Interviewer: What is the starting design, and how does it sit?

The target is a bacterial 2,4-dihydroxyhept-2-ene-1,7-dioic acid aldolase: MADLRGARPMQTEATVATQHGALYIKKLCRHFGHKVPVQRADNKARIEFPFGDCRIVVDDNHVHFTMTVAAPDDLSRAEQVVADHFVRMATHDQPQVVWNRSRS

The binder is an antibody Fv: VH: EVQLVESGGGLVQPDGSLRLSCAVSGYSITSGYGWNWIRQTPGKGLEWVASVYPDGSTYYNPSVKGRITISRDGSKNTFYLQMNSLRAEDTAVYYCAKGKQSSSSLILDVWGQGTLVTVSS VL: DIQLTQSPSSLSASVGDRVTITCRASKSVDNPYFANLNWYQQKPGRAPKLLIYAARYLQSGVPSRFSGSGSGTHFTLTISSLQPEDFATYYCQQGEDKPWTFGQGTKVEIK

This is the structural model for those sequences.
Amino acid sequence: MADLRGARPMQTEATVATQHGALYIKKLCRHFGHKVPVQRADNKARIEFPFGDCRIVVDDNHVHFTMTVAAPDDLSRAEQVVADHFVRMATHDQPQVVWNRSRS
Amino acid sequence: EVQLVESGGGLVQPDGSLRLSCAVSGYSITSGYGWNWIRQTPGKGLEWVASVYPDGSTYYNPSVKGRITISRDGSKNTFYLQMNSLRAEDTAVYYCAKGKQSSSSLILDVWGQGTLVTVSS
Amino acid sequence: DIQLTQSPSSLSASVGDRVTITCRASKSVDNPYFANLNWYQQKPGRAPKLLIYAARYLQSGVPSRFSGSGSGTHFTLTISSLQPEDFATYYCQQGEDKPWTFGQGTKVEIK
Repeated sequence: MADLRGARPMQTEATVATQHGALYIKKLCRHFGHKVPVQRADNKARIEFPFGDCRIVVDDNHVHFTMTVAAPDDLSRAEQVVADHFVRMATHDQPQVVWNRSRS
Repeated sequence: EVQLVESGGGLVQPDGSLRLSCAVSGYSITSGYGWNWIRQTPGKGLEWVASVYPDGSTYYNPSVKGRITISRDGSKNTFYLQMNSLRAEDTAVYYCAKGKQSSSSLILDVWGQGTLVTVSS
Repeated sequence: DIQLTQSPSSLSASVGDRVTITCRASKSVDNPYFANLNWYQQKPGRAPKLLIYAARYLQSGVPSRFSGSGSGTHFTLTISSLQPEDFATYYCQQGEDKPWTFGQGTKVEIK
């Protein structure tokens, strides 16, 4: 929904370097699936949070996150929830998650 | 659009049995979300009764456990509430409702219109 | 079981008024991702209708004059400018711990 105060970032993304992405996303999806809807097929996943939608694509060397949030004020929470839980699952190489924000 | 329609309510004697049906259109009951029964009385207000999920798992309010069974039939896109050993306190309007979230969370985004069950002596 | 207590039990207000309803939970309804406290509107003879989910998110098709806030055990539903069609009973509901429970309702009457 458009905000009367003008356009603010409603989308964020991160590309995380790891060779263990398939394992990490499997663990992450199992973890979130206890509370929120999760769809996972092949190298892709979708996690439906109340604050927004998180889409994940895994390749051999990276995990790609794209999130669109319900309101601009939710971006920081969305980033923190996903990154904190991903890092906890990422026990083999402890990768860093760096978010880049954009308008949706 | 998703629509839910309850049927099967009516008058029943104590210790009797009744089966409620919820016909769902616009969404497959074997997809994604949970399917729920909620009941309402003037005295107790709104009360969650039972849920069934696409993986077949079921959950019940302890107040009705052992007497009530929720089930589904994907070929008819319909889910059911079988009520046995009915008591006066089971008198209520029964709603079926669609969940918006996973099995460990309840958020009810689409409701039927309700069906009245009356248990009388 | 988590008990939900709404305040007030009933109120009467004029069109255009700002209305606030509170819901207090006997223990936290938060999980690490969101607060599972939801708000429903019910008009006489009708089924409940979801207004606000996860404490603060507006359900599709619900007017923006409705908003929610809160976390933990204390939550509010606000109607910023009451309209004639807002005559109804409002319920909070926690979806965090089974058995999932509802508040007793707050009846809003238009003067």

Designer: The structures and binding effects are model predictions, so experiments might disagree. Numbering runs sequentially along each chain. Binder residues are marked HC or LC, for heavy or light chain, and unmarked ones are the target's.

HC Ser102, Ser104 and Ser105 in CDR-H3 hydrogen-bond to the backbone from His34 to Val36, where a helix ends. LC Glu96 pairs with Lys35, LC Tyr33 lies against Phe32 and Phe49, and CDR-L2 covers Pro50 and Asp74.

Interviewer: Is the HC S102T/S104N plus LC P32E mutant a stronger binder?

Designer: Yes, it is predicted to be stronger and becomes the reference. HC Thr102 makes fewer backbone hydrogen bonds than serine but packs more widely, from Lys35 to Pro37. HC Asn104 adds a backbone bond to Lys35. In CDR-L1, where proline only grazes the target, LC Glu32 bonds to His31 and His85 and pairs with Arg88. Any of these could contribute.

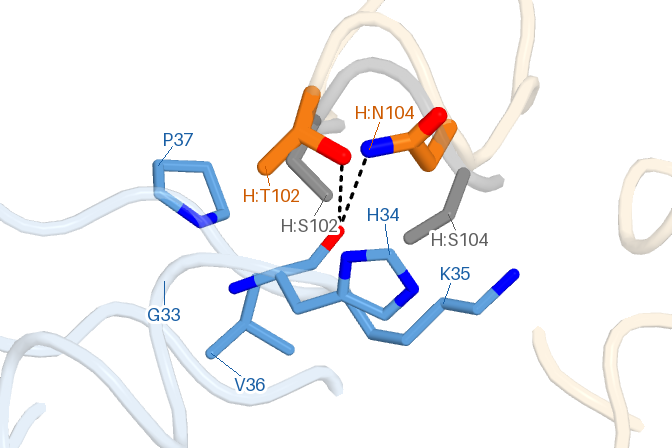
HC S102T/S104N beside target Gly33 to Pro37, with old side chains gray, new ones orange and target residues blue. Throughout, dashed lines are the polar contacts of just the one model drawn; the text follows the consensus of the predictions, so the two can differ.

Interviewer: HC Y59S/I107R: keep or toss?

Designer: Keep; predicted binding improves, making this the reference. HC position 59, in CDR-H2, has no steady contact either way, and HC Arg107 merely brushes Pro50. The benefit may be indirect, since HC Lys100 gains a salt bridge with Glu48 and HC Ser105 engages Lys35.

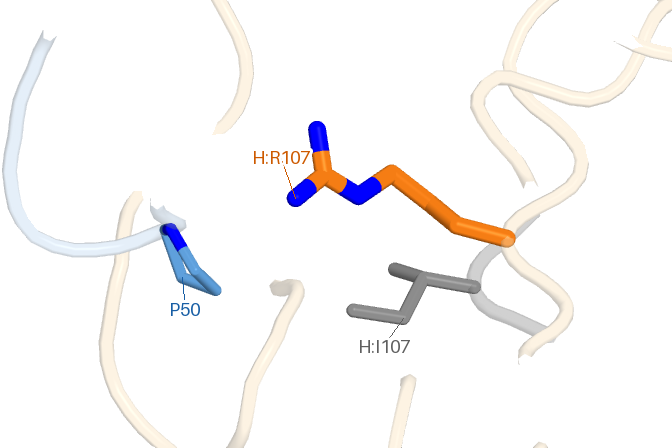
HC I107R near target Pro50.

Interviewer: Is HC T102S/R107Y with LC A54R tolerated?

Designer: No, predicted affinity falls sharply, and no reliable pose emerges. In the reference, HC Thr102 grips His34 to Pro37 and little LC Ala54 sits against Pro50. Arginine might crowd that spot, but its effect isn't isolated.

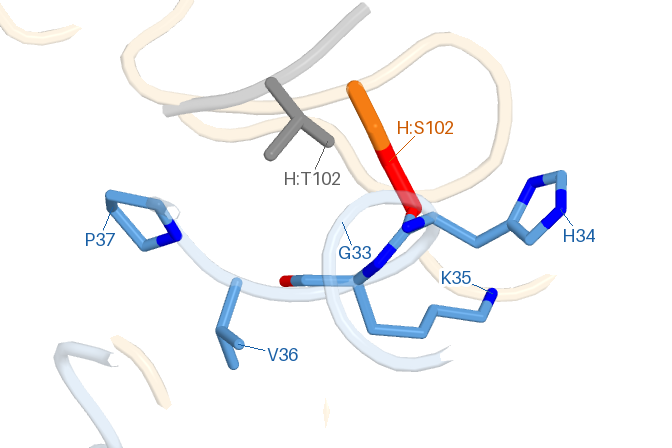
HC T102S beside target Gly33 to Pro37.

Interviewer: True or false: HC N104Y with LC Y53S/A54I costs binding.

Designer: True, the predicted loss is large, and the placement is uncertain. HC Asn104 normally bonds to His34 and Lys35, where tyrosine may be too bulky. Shrinking framework LC Tyr53 while enlarging LC Ala54 could also spoil their fit around Pro50.

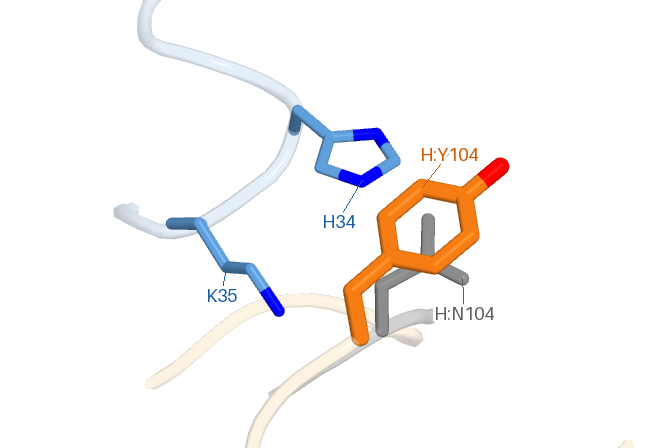
HC N104Y beside target His34 and Lys35.

Interviewer: Does HC T102N/N104Y with LC N31D bind more strongly?

Designer: No, it is predicted to be far weaker, with no dependable pose. All three original residues touch Lys35, so even a complementary charge at LC Asp31 apparently cannot offset the CDR-H3 changes.

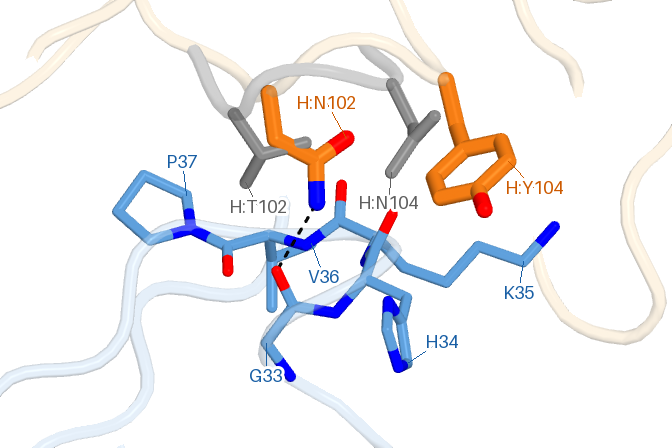
HC T102N/N104Y beside target Gly33 to Pro37.

Interviewer: Keep or toss LC E32D/Y57R?

Designer: Toss; modelled binding worsens. The shorter LC Asp32 loses glutamate's links to His85 and Arg88, making only a backbone bond to Arg77. LC Arg57 forms a salt bridge with Asp74 but gives up tyrosine's packing on Pro50 and Ala70. Reach and ring packing may matter more than an extra charge pair.

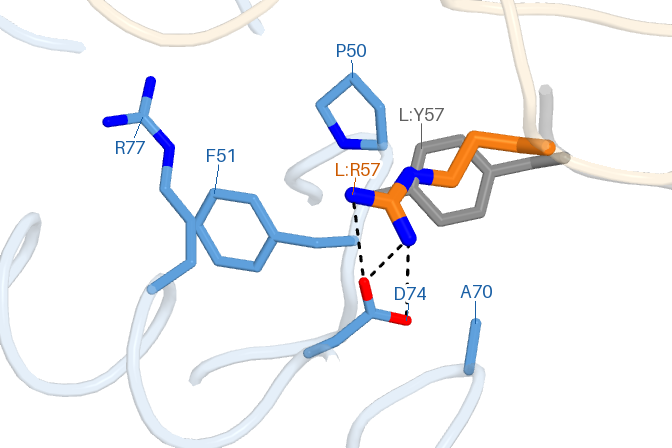
LC Y57R near target Pro50, Phe51 and Asp74.

Interviewer: Does affinity survive HC T102S with LC R56Y/E96R?

Designer: No, predicted affinity drops. The salt bridges from LC Arg56 to Asp74 and LC Glu96 to Lys35 vanish, and HC Ser102 touches only Val36. LC Glu32 picks up Lys35, seemingly too little compensation.

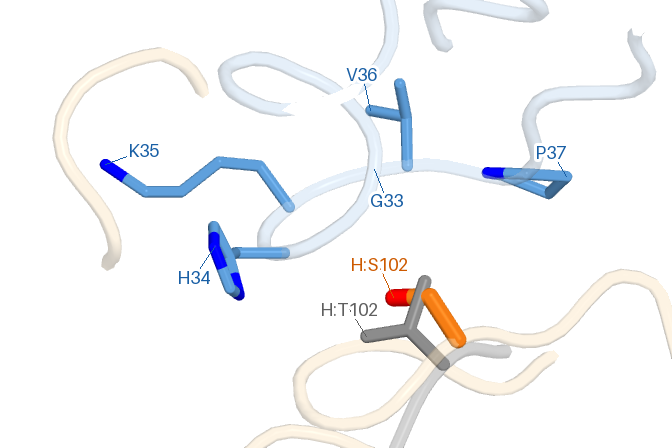
HC T102S beside target Gly33 to Pro37.

Interviewer: True or false: HC D109E with LC Y33L costs binding.

Designer: False; it gains predicted binding and becomes the reference. LC Leu33 gives up tyrosine's His31 hydrogen bond and its packing on Lys35, Val81 and His85, settling against Phe32 and Phe49. A compact hydrophobic side chain may suit those rings. HC position 109 stays out of steady contact, though an indirect contribution is possible.

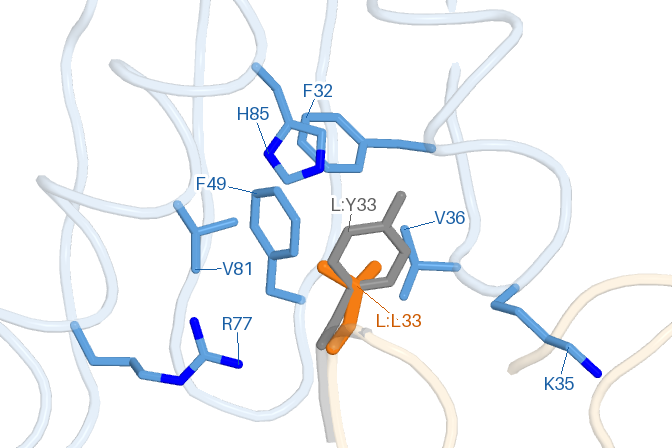
LC Y33L among target Phe32, Lys35, Phe49, Val81 and His85.

Interviewer: Is HC Y33R/T102D stronger?

Designer: No, it is computed to be much weaker. In CDR-H1, HC Arg33 pairs with Glu48 but loses tyrosine's packing there and on Pro37. HC Asp102 loses threonine's hold on His34 to Val36, perhaps because a carboxylate suits neither backbone carbonyls nor nonpolar surfaces.

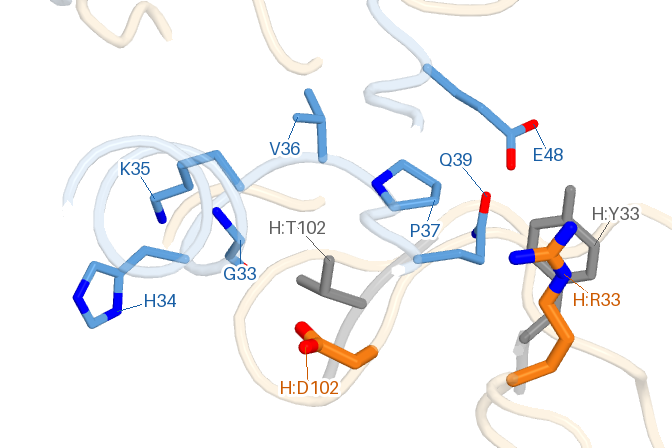
HC Y33R/T102D near target His34 to Pro37 and Glu48.

Interviewer: HC T102S with LC E32S: keep or toss?

Designer: Toss; predicted binding is far worse. HC Ser102 still bonds to the target backbone and packs on Lys35 and Val36. LC Ser32 loses glutamate's His31 bond, and LC Asn31 leaves Lys35. That hints at CDR-L1, though these modest changes don't fully explain the drop.

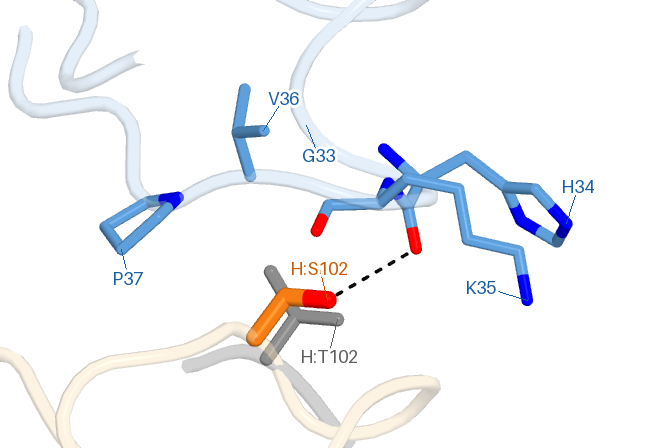
HC T102S beside target Gly33 to Pro37.

Interviewer: Is LC E32L/R56D/Y57Q tolerated?

Designer: No, expected affinity plunges, and the pose is unresolved. Leucine cannot make glutamate's His31 bond, glutamine lacks the ring that covers Pro50 and Phe51, and LC Asp56 would likely repel Asp74, which arginine attracts.

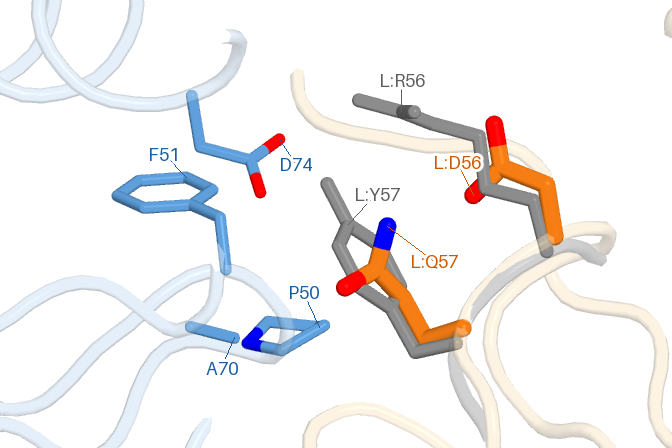
LC R56D/Y57Q, laid onto the reference pose, near target Pro50, Phe51 and Asp74.

Interviewer: True or false: LC E32P/L33Y costs binding.

Designer: True, predicted binding falls steeply with these starting residues restored. LC Tyr33 regains its broad contacts and bonds to His31, but leaves Phe49. LC Pro32 loses glutamate's His31 bond and only skims Arg77. More contacts need not mean a better fit.

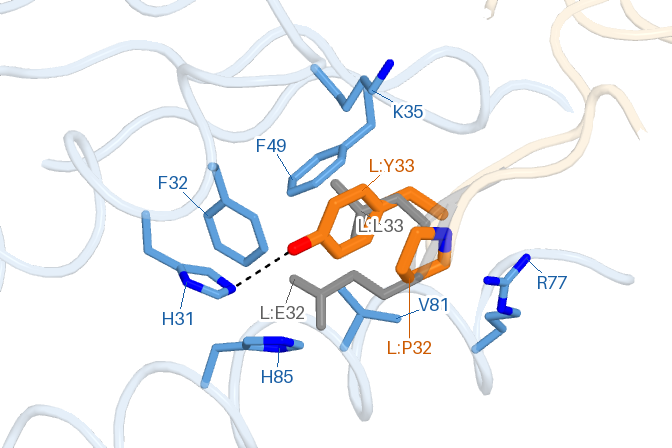
LC E32P/L33Y near target His31, Phe32, Phe49 and Arg77.

Interviewer: Does LC L33K/Y57L strengthen binding?

Designer: No, it is predicted to be far weaker and has no convincing pose. Lysine would put charge beside Phe32 and Phe49, near the already positive Lys35 and Arg77. LC Leu57 also cannot make tyrosine's hydrogen bond to Asp74.

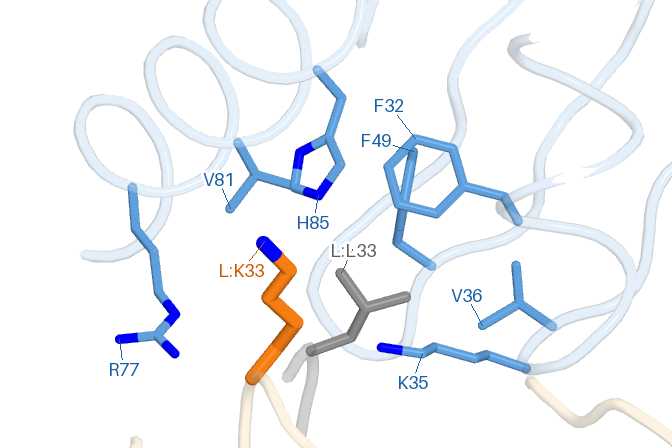
LC L33K near target Phe32, Lys35, Phe49 and Arg77.

Interviewer: Keep or toss LC L33F/Y57W?

Designer: Toss; modelled binding is much worse. LC Trp57 preserves tyrosine's contacts. LC Phe33 keeps Phe32 and adds His31, Lys35 and His85, but loses Phe49 and the backbone bond to Arg77. A ring may fit less well than leucine, although tryptophan's bulk could also matter.

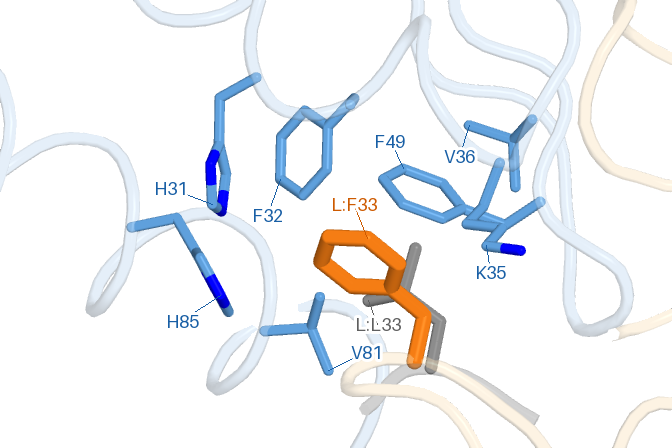
LC L33F among target His31, Phe32, Lys35, Phe49 and His85.

Interviewer: Is HC T102D with LC L33Q tolerated?

Designer: No, much of the predicted affinity is lost. HC Asp102 again forfeits threonine's bond and packing. LC Gln33 still touches both phenylalanines, but is polar and loses the Arg77 bond. LC Glu32 also trades His31 for Arg88.

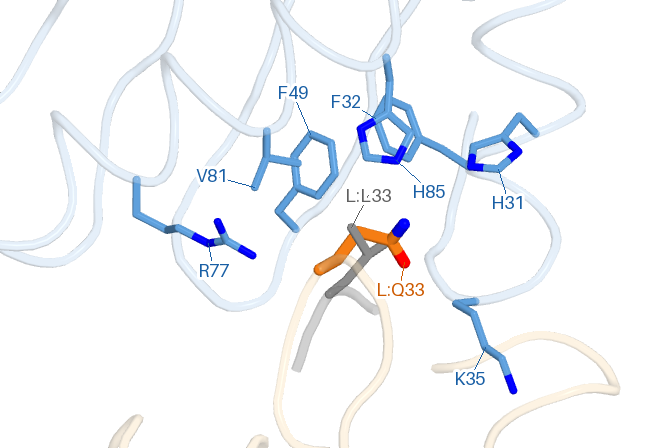
LC L33Q near target Phe32, Phe49 and Arg77.

Interviewer: Which design comes out best, and what does this target want?

Designer: The best carries HC Y59S/S102T/S104N/I107R/D109E and LC P32E/Y33L. It is predicted to bind far better than the start, with a confidently modelled interface.

Its sequence is: VH: EVQLVESGGGLVQPDGSLRLSCAVSGYSITSGYGWNWIRQTPGKGLEWVASVYPDGSTSYNPSVKGRITISRDGSKNTFYLQMNSLRAEDTAVYYCAKGKQTSNSLRLEVWGQGTLVTVSS VL: DIQLTQSPSSLSASVGDRVTITCRASKSVDNELFANLNWYQQKPGRAPKLLIYAARYLQSGVPSRFSGSGSGTHFTLTISSLQPEDFATYYCQQGEDKPWTFGQGTKVEIK

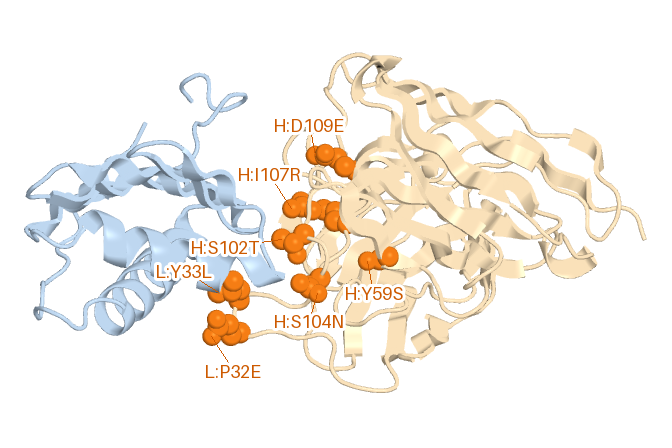
The whole final complex, with the target pale blue, the binder pale orange and side chains that differ from the start as orange spheres.

The predictions favor compact, neutral polar residues along His34 to Val36, namely HC Thr102, Asn104 and Ser105. They favor complementary charges: LC Glu96 for Lys35, LC Arg56 for Asp74 and HC Lys100 for Glu48. LC Glu32 supplies reach toward His31, and LC Leu33 a hydrophobic fit against Phe32 and Phe49. Tyrosines at HC 33 and LC 57 combine packing with hydrogen bonds, while LC Phe34, Tyr53 and Ala54 surround Pro50.

They disfavor aspartate at HC 102, bulk at HC 104 or LC 54, aromatic or polar replacements for LC Leu33, and trading the contacting tyrosines for arginine. Since every mutant combines swaps, each single-position preference remains an inference.